# Side-chain replacements in a minibinder against a winged helix-turn-helix regulator

The target was a bacterial transcriptional regulator of the winged helix-turn-helix family, possibly just one domain of it.

Target sequence: MAYVTEKLAALADPTRLAVFERVAKRPAAVHEIALDFPVSRPAISQHLRVLKDAQLVLDEAVGAQRIYRVDPSGIEEIRSYFDRFWGDALASFKTFIETNPSLNPKDRNAKDRRPPRRAKDNRRKR

Its site was largely helical, combining aliphatic and aromatic surfaces with scattered charges and a loop near the C-terminus. The 93-residue minibinder met it mainly through helix 3.

Starting binder: DVEDEIDKIDINDPDSLLKLFKIAERLYRSARASGNSDIQTELYLIKIRMYLMRAIAVYANGGSDEEFRRRLRRLIRTMRSYIRYLRAKRRRR

Predicted starting complex, target first:
């Protein structure tokens, strides 16, 4: 069984998240999903495999097609995870933002007498 | 009207992230109070939480202003889509 962190990691890729959203609107075969994306059908199949391995989608053979649909238990696991930590985690972030205005991009530029720089961000910090 | 609040957000405003944070909190509380539990609603709430956390991460790590605005635009679009979905769902019921 995939842990909730694996489910969130699977949704971190913007294209894979969009594929997941398309499946959530209504069940679909790979070729139907591929109509909405500028990527190949094999790429769509790979995204769906990652989502299935994370237990976010289910697939079923219907005639000659394989139909994907969202796995409601995966959605509920993610929702429950956020609900357990949402209040405390976001309250902490809200307090941090309100007490550290120097981290605001505009305020950072105003306080830093140097010319603005394009920093390489490290998105792993949370 | 929550959609009007979102439409008034100026992403160049230094307070934009905090304003969106507060709106997201209200959306979550409203969804729990209403008992809405369909998959599309839950997906919207997950997306909003994920995109908010990504915007916070860019803010905290000193990412470029352009990247920060891209994250805010995506968050705003998602929140607006959620509100429109809720209105359409209510009319269909």
């Amino acid at each position: 069984m995939a842990y909730v962190t694996e489910k969130l990691a699977a949704l971190a890729d913007p294209t894979r998240l969009a594929v997941f959203e398309r499946v959530a609107k209504r069940p679909a075969a790979v070729h139907e999903i591929a109509l909405d994306f500028p990527v190949s059908r094999p790429a769509i199949s790979q995204h769906l495999r990652v989502l299935k391995d994370a237990q976010l989608v289910l697939d079923e053979a219907v005639g000659a097609q394989r139909i994907y649909r969202v796995d409601p238990s995966g959605i509920e696991e993610i929702r429950s995870y956020f609900d357990r930590f949402w209040g405390d985690a976001l309250a902490s972030f809200k307090t941090f933002i309100e007490t550290n205005p120097s981290l605001n991009p505009k305020d950072r530029n105003a306080k830093d007498r140097r010319p603005p720089r394009r920093a390489k961000d490290n998105r792993r910090k949370r | 009207d929550v959609e009007d609040e979102i439409d008034k957000i100026d992403i160049n405003d230094p307070d934009s992230l905090l304003k969106l944070f507060k709106i997201a909190e209200r959306l979550y509380r409203s969804a729990r109070a209403s008992g809405n539990s369909d998959i599309q609603t839950e997906l919207y709430l997950i997306k909003i939480r994920m995109y908010l956390m990504r915007a916070i991460a860019v803010y905290a790590n000193g990412g470029s202003d352009e990247e920060f605005r891209r994250r805010l635009r995506r968050l705003i679009r998602t929140m607006r889509s959620y509100i429109r979905y809720l209105r359409a769902k209510r009319r269909r019921r």

All structures were modeled, and every statement about binding is a prediction drawn from those models, not a measurement. Each mutant was built on and compared with the reference, the best design up to that point.

## Glutamate 42 to tyrosine and isoleucine 46 to methionine

Changing glutamate 42 to tyrosine and isoleucine 46 to methionine was predicted to impair binding severely. In the binder's helix 3, Glu42 had grazed target Ile75 and Arg79, while Ile46 had packed against Ile75 and Ile78. The mutant could not be placed reliably, and neither replacement could be blamed individually.

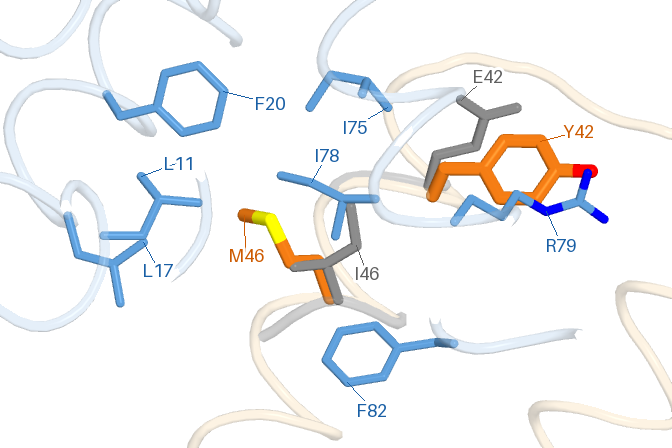
Tyr42 and Met46 overlaid near target Ile75, Ile78 and Arg79, with old side chains gray, new ones orange and target residues blue. Throughout, dashed lines are the polar contacts of just the one model drawn; the text follows the consensus of the predictions, so the two can differ.

## Leucine 43 to valine

With leucine 43 changed to valine, predicted affinity rose sharply. This helix 3 residue kept its contact with target Phe20 but exchanged Glu21 for Ala24, and binder Gln40 gained target Lys25. The shorter, branched side chain probably let the helices nest better. This mutant became the reference.

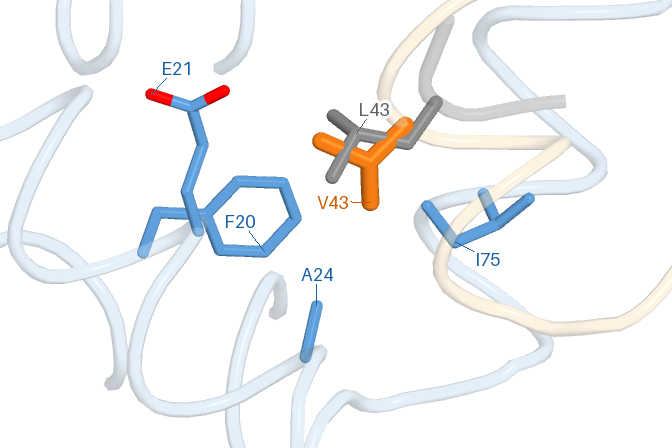
Leucine 43 to valine, beside target Phe20, Glu21 and Ala24.

## Methionine 53 to tyrosine

Replacing methionine 53 with tyrosine was computed to be unfavorable. From helix 3, methionine had touched target Phe82, Trp86 and Ala89; tyrosine retained only Trp86. A flexible chain apparently followed this nonpolar surface better than a rigid ring.

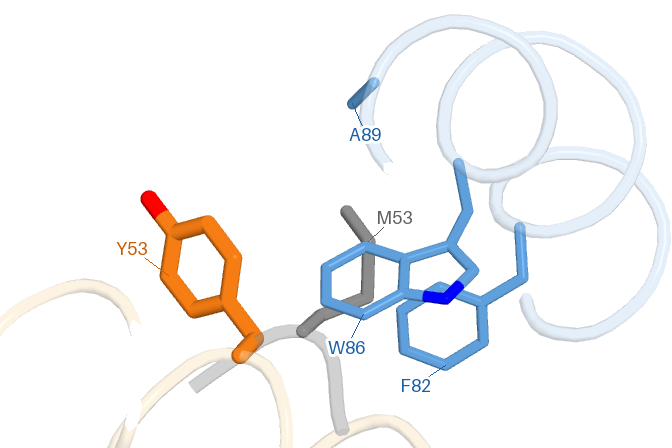
Methionine 53 to tyrosine, with target Phe82, Trp86 and Ala89.

## Methionine 50 to valine and arginine 54 to phenylalanine

Predicted affinity fell steeply when methionine 50 became valine and arginine 54 became phenylalanine, both in helix 3. Val50 touched target Leu17 rather than Leu8, and Phe54 packed against target Ala12, which arginine had only brushed. Binder Gln40 also lost target Lys25. Reduced reach at position 50 was one possible cause, but the effects were not separated.

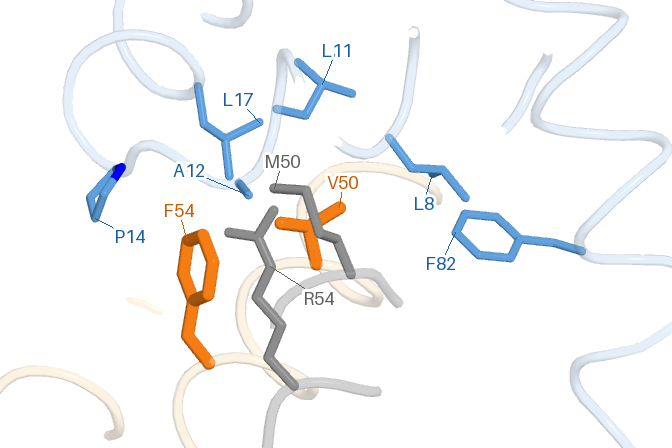
Val50 and Phe54 near target Leu8, Ala12 and Leu17.

## Arginine 32 to tyrosine

Changing arginine 32 to tyrosine left predicted affinity essentially level. This helix 2 arginine had sat near the similarly charged target Arg79, against which tyrosine now packed. Removing the apparent repulsion brought no clear benefit, so Arg32 stayed.

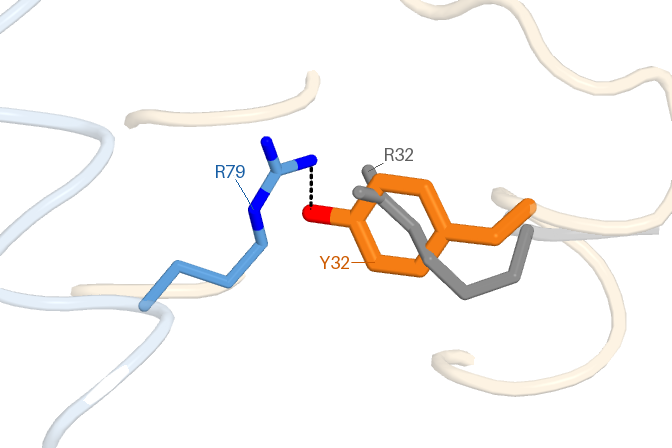
Arginine 32 to tyrosine, next to target Arg79.

## Arginine 54 to valine

The replacement of arginine 54 with valine was computed to be neutral. A faint contact with target Ala12 disappeared, while binder Tyr51 picked up target Leu17. Arginine thus seemed dispensable, which cast suspicion on Val50 in the earlier pair without clearing the bulkier Phe54.

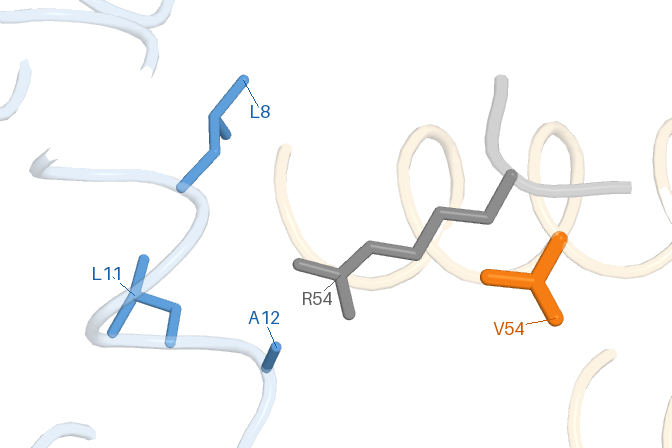
Arginine 54 to valine, near target Leu8, Leu11 and Ala12.

## Glutamate 42 to arginine

Turning glutamate 42 into arginine was computed to be strongly unfavorable. Both side chains packed against target Ile75, so packing did not explain the result. Reversing the charge near target Arg79 may have introduced repulsion.

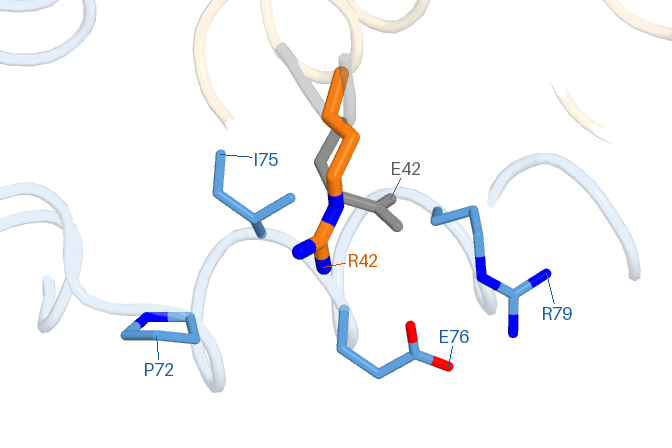
Glutamate 42 to arginine, with target Ile75, Glu76 and Arg79.

## Glutamate 42 to lysine

When glutamate 42 became lysine, predicted affinity dropped markedly. Contact with target Ile75 survived, but the binder shifted. Lysine, arginine and the earlier tyrosine all removed an acid and lengthened the side chain, so charge, size or both could have mattered.

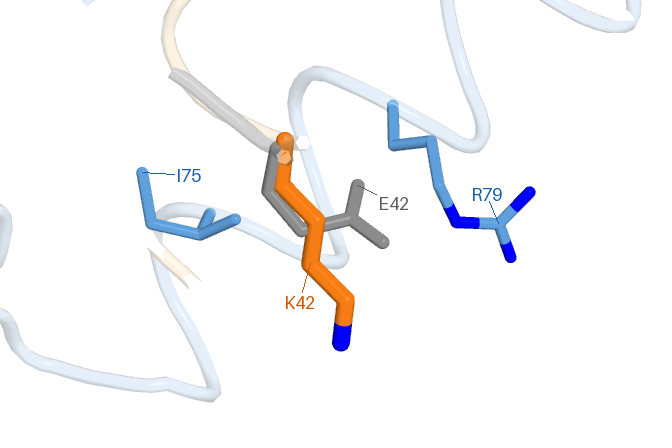
Glutamate 42 to lysine, beside target Ile75 and Arg79.

## Lysine 47 to alanine

Trimming lysine 47 to alanine made little difference to predicted binding. This helix 3 position still touched target Leu17 and Glu21 but lost its salt bridge to Glu21. The binder moved, also breaking the bridge from its Arg49 to target Asp83, and gained contacts with target Pro72, Arg79 and Ile97 that may have compensated. Lys47 was retained.

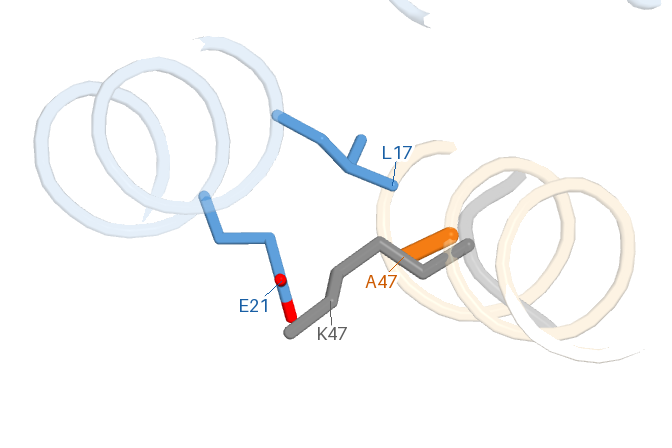
Lysine 47 to alanine, facing target Leu17 and Glu21.

## Isoleucine 46 to phenylalanine and methionine 53 to tryptophan

Together, isoleucine 46 to phenylalanine and methionine 53 to tryptophan were predicted to impair binding greatly. The original residues had lain against target Ile75 and Ile78, and Phe82, Trp86 and Ala89, respectively. No dependable binding arrangement emerged for the mutant. Two large rings may have crowded these surfaces, although their separate contributions remained unknown.

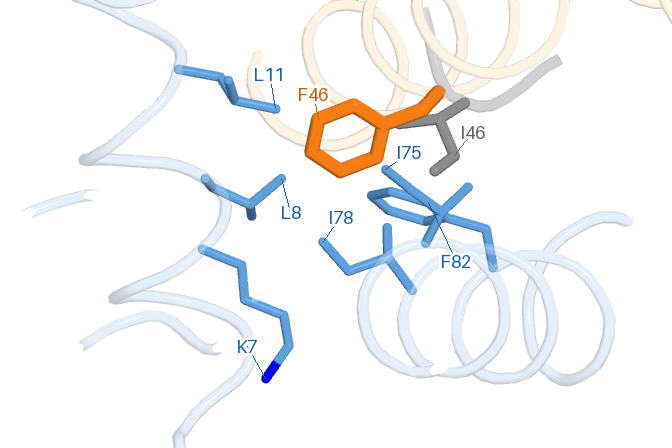
Isoleucine 46 to phenylalanine, among target Ile75, Ile78 and Phe82.

## Alanine 60 to methionine

Extending alanine 60 to methionine was predicted to improve binding. Alanine, late in helix 3, had made no lasting contact, whereas methionine reached target Phe93 and Phe96. Binder Tyr51 also gained target Leu17. The longer nonpolar chain plausibly covered unused aromatic surface, and this mutant became the reference.

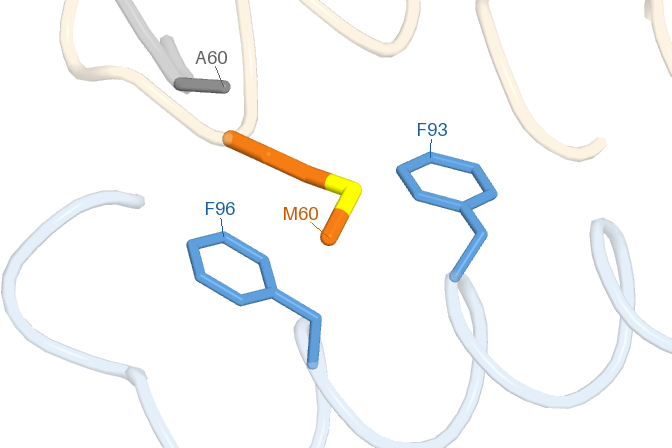
Alanine 60 to methionine, superposed beside target Phe93 and Phe96.

## Tyrosine 59 to lysine

Predicted affinity scarcely moved when tyrosine 59 became lysine. The helix 3 tyrosine had packed against target Phe93, Phe96 and Ile97, while lysine merely skimmed Phe93, Phe96 and Leu103. The contacts did not reveal why this loss was tolerated, and the reference stood.

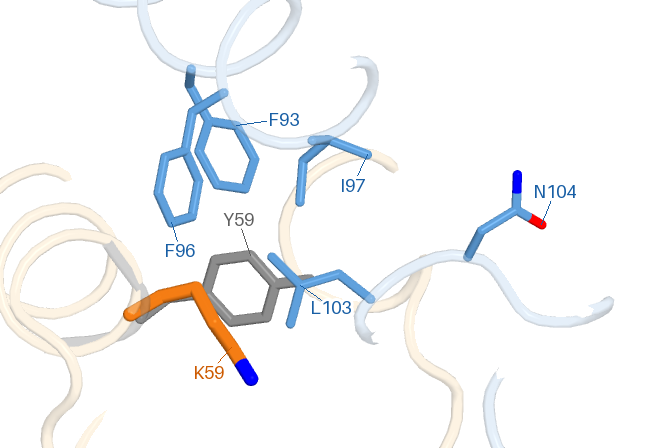
Tyrosine 59 to lysine, near target Phe93, Phe96, Ile97 and Leu103.

## Phenylalanine 21 to tyrosine

Changing phenylalanine 21 to tyrosine was predicted to impair binding. The helix 2 ring had rested on target Trp86 and Leu90; in the mutant the binder shifted and the ring kept only Leu90. The added hydroxyl was probably hard to accommodate in these nonpolar surroundings.

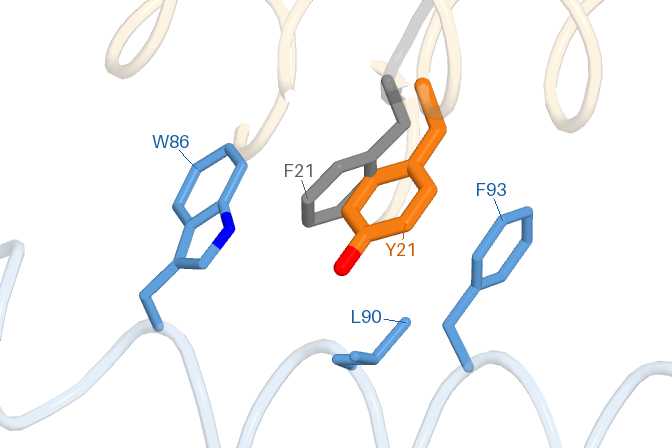
Phenylalanine 21 to tyrosine, with target Trp86, Leu90 and Phe93.

## Glutamate 25 to glutamine and methionine 60 to valine

Predicted affinity fell when glutamate 25 became glutamine and methionine 60 became valine. In helix 2, Gln25 hydrogen-bonded to target Trp86, which glutamate had only brushed. Val60 kept target Phe96 but lost Phe93, and binder Val43 lost target Ala24. Valine, like alanine, may have been too short at position 60, though Gln25 could also have contributed.

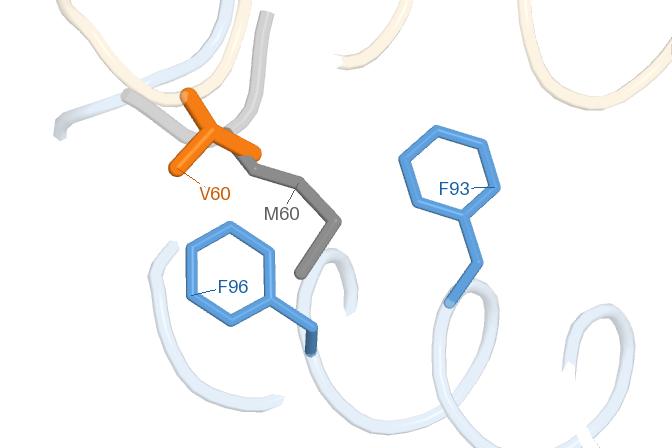
Methionine 60 to valine, next to target Phe93 and Phe96.

## Isoleucine 46 to methionine

On its own, isoleucine 46 to methionine was computed to be roughly neutral and was not kept. Methionine held target Ile78 and traded Ile75 for Leu11, one hydrophobic partner for another. This pointed toward Tyr42 as the problem in the first mutant, although the reference had since changed.

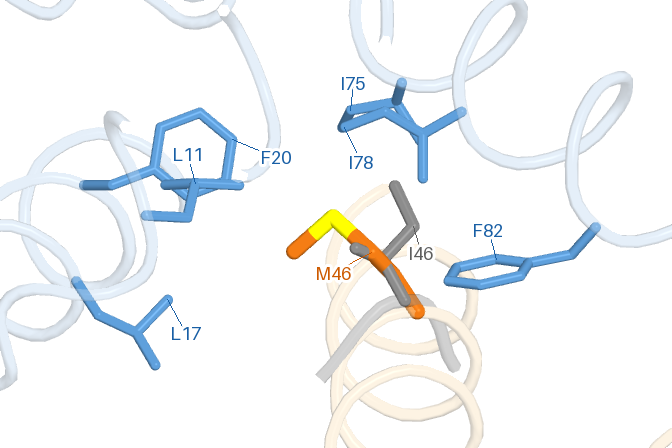
Isoleucine 46 to methionine, among target Leu11, Ile75 and Ile78.

## Proline 14 to arginine and leucine 17 to glycine

Replacing proline 14 with arginine and leucine 17 with glycine was computed to be favorable. In a binder loop, Pro14 had made only glancing contact with target Arg113; Arg14 packed against target Ile97 and Pro101 and hydrogen-bonded to the Ile97 backbone. In helix 2, Gly17 gave up most of leucine's contact with target Phe93.

The binder shifted, bringing its Ala24 onto target Trp86, its Tyr28 onto target Arg79, and its Arg49 into a hydrogen bond with the target Phe82 backbone. Arginine's reach, the room left by glycine, or both may have helped. The pair was carried forward.

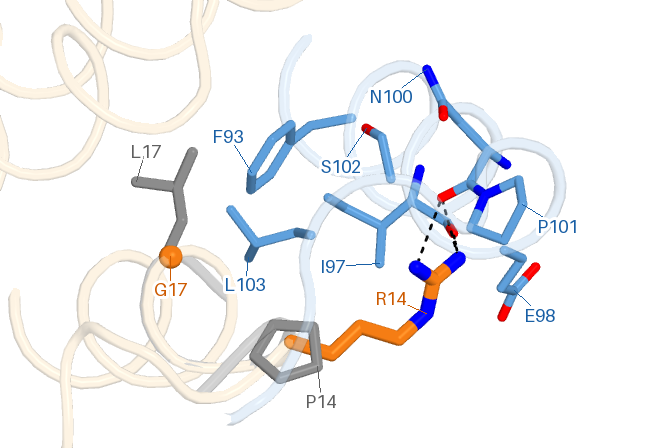
Arg14 and Gly17, superposed near target Phe93, Ile97 and Pro101.

## The resulting design

The best design combined Val43, Met60, Arg14 and Gly17. Its interface was confidently modeled, and its predicted affinity was far above that of the start.

Final binder: DVEDEIDKIDINDRDSGLKLFKIAERLYRSARASGNSDIQTEVYLIKIRMYLMRAIAVYMNGGSDEEFRRRLRRLIRTMRSYIRYLRAKRRRR

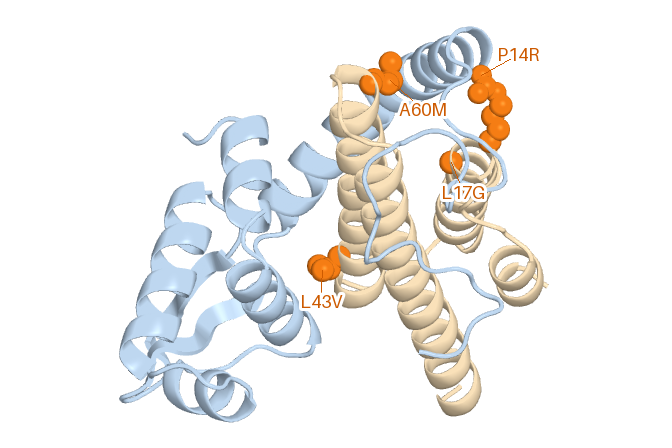
The final complex, with the target pale blue, the binder pale orange and side chains that differ from the start as orange spheres.

## What the target wants from a binder

The predictions favored a helix 3 with nonpolar side chains sized to their surroundings: compact valine at 43 against target Phe20 and Ala24, isoleucine or methionine at 46 against target Ile78, and methionines at 53 and 60 along the target's aromatic surface from Phe82 to Phe96. Methionine at 50, reaching target Leu8, was supported less directly.

Elsewhere on the binder, they favored phenylalanine at 21 against target Trp86 and Leu90, glutamate at 42 beside target Ile75, and Arg14 paired with Gly17. Binder Arg49 formed a salt bridge with target Asp83 but was never varied, while positions 32, 47, 54 and 59 tolerated the single replacements tried.

The models argued against positive charge at 42, tyrosine at 21 or 53, and large rings at 46 and 53 together. They also disfavored shortening Met50 or Met60, though each was tested only alongside another replacement.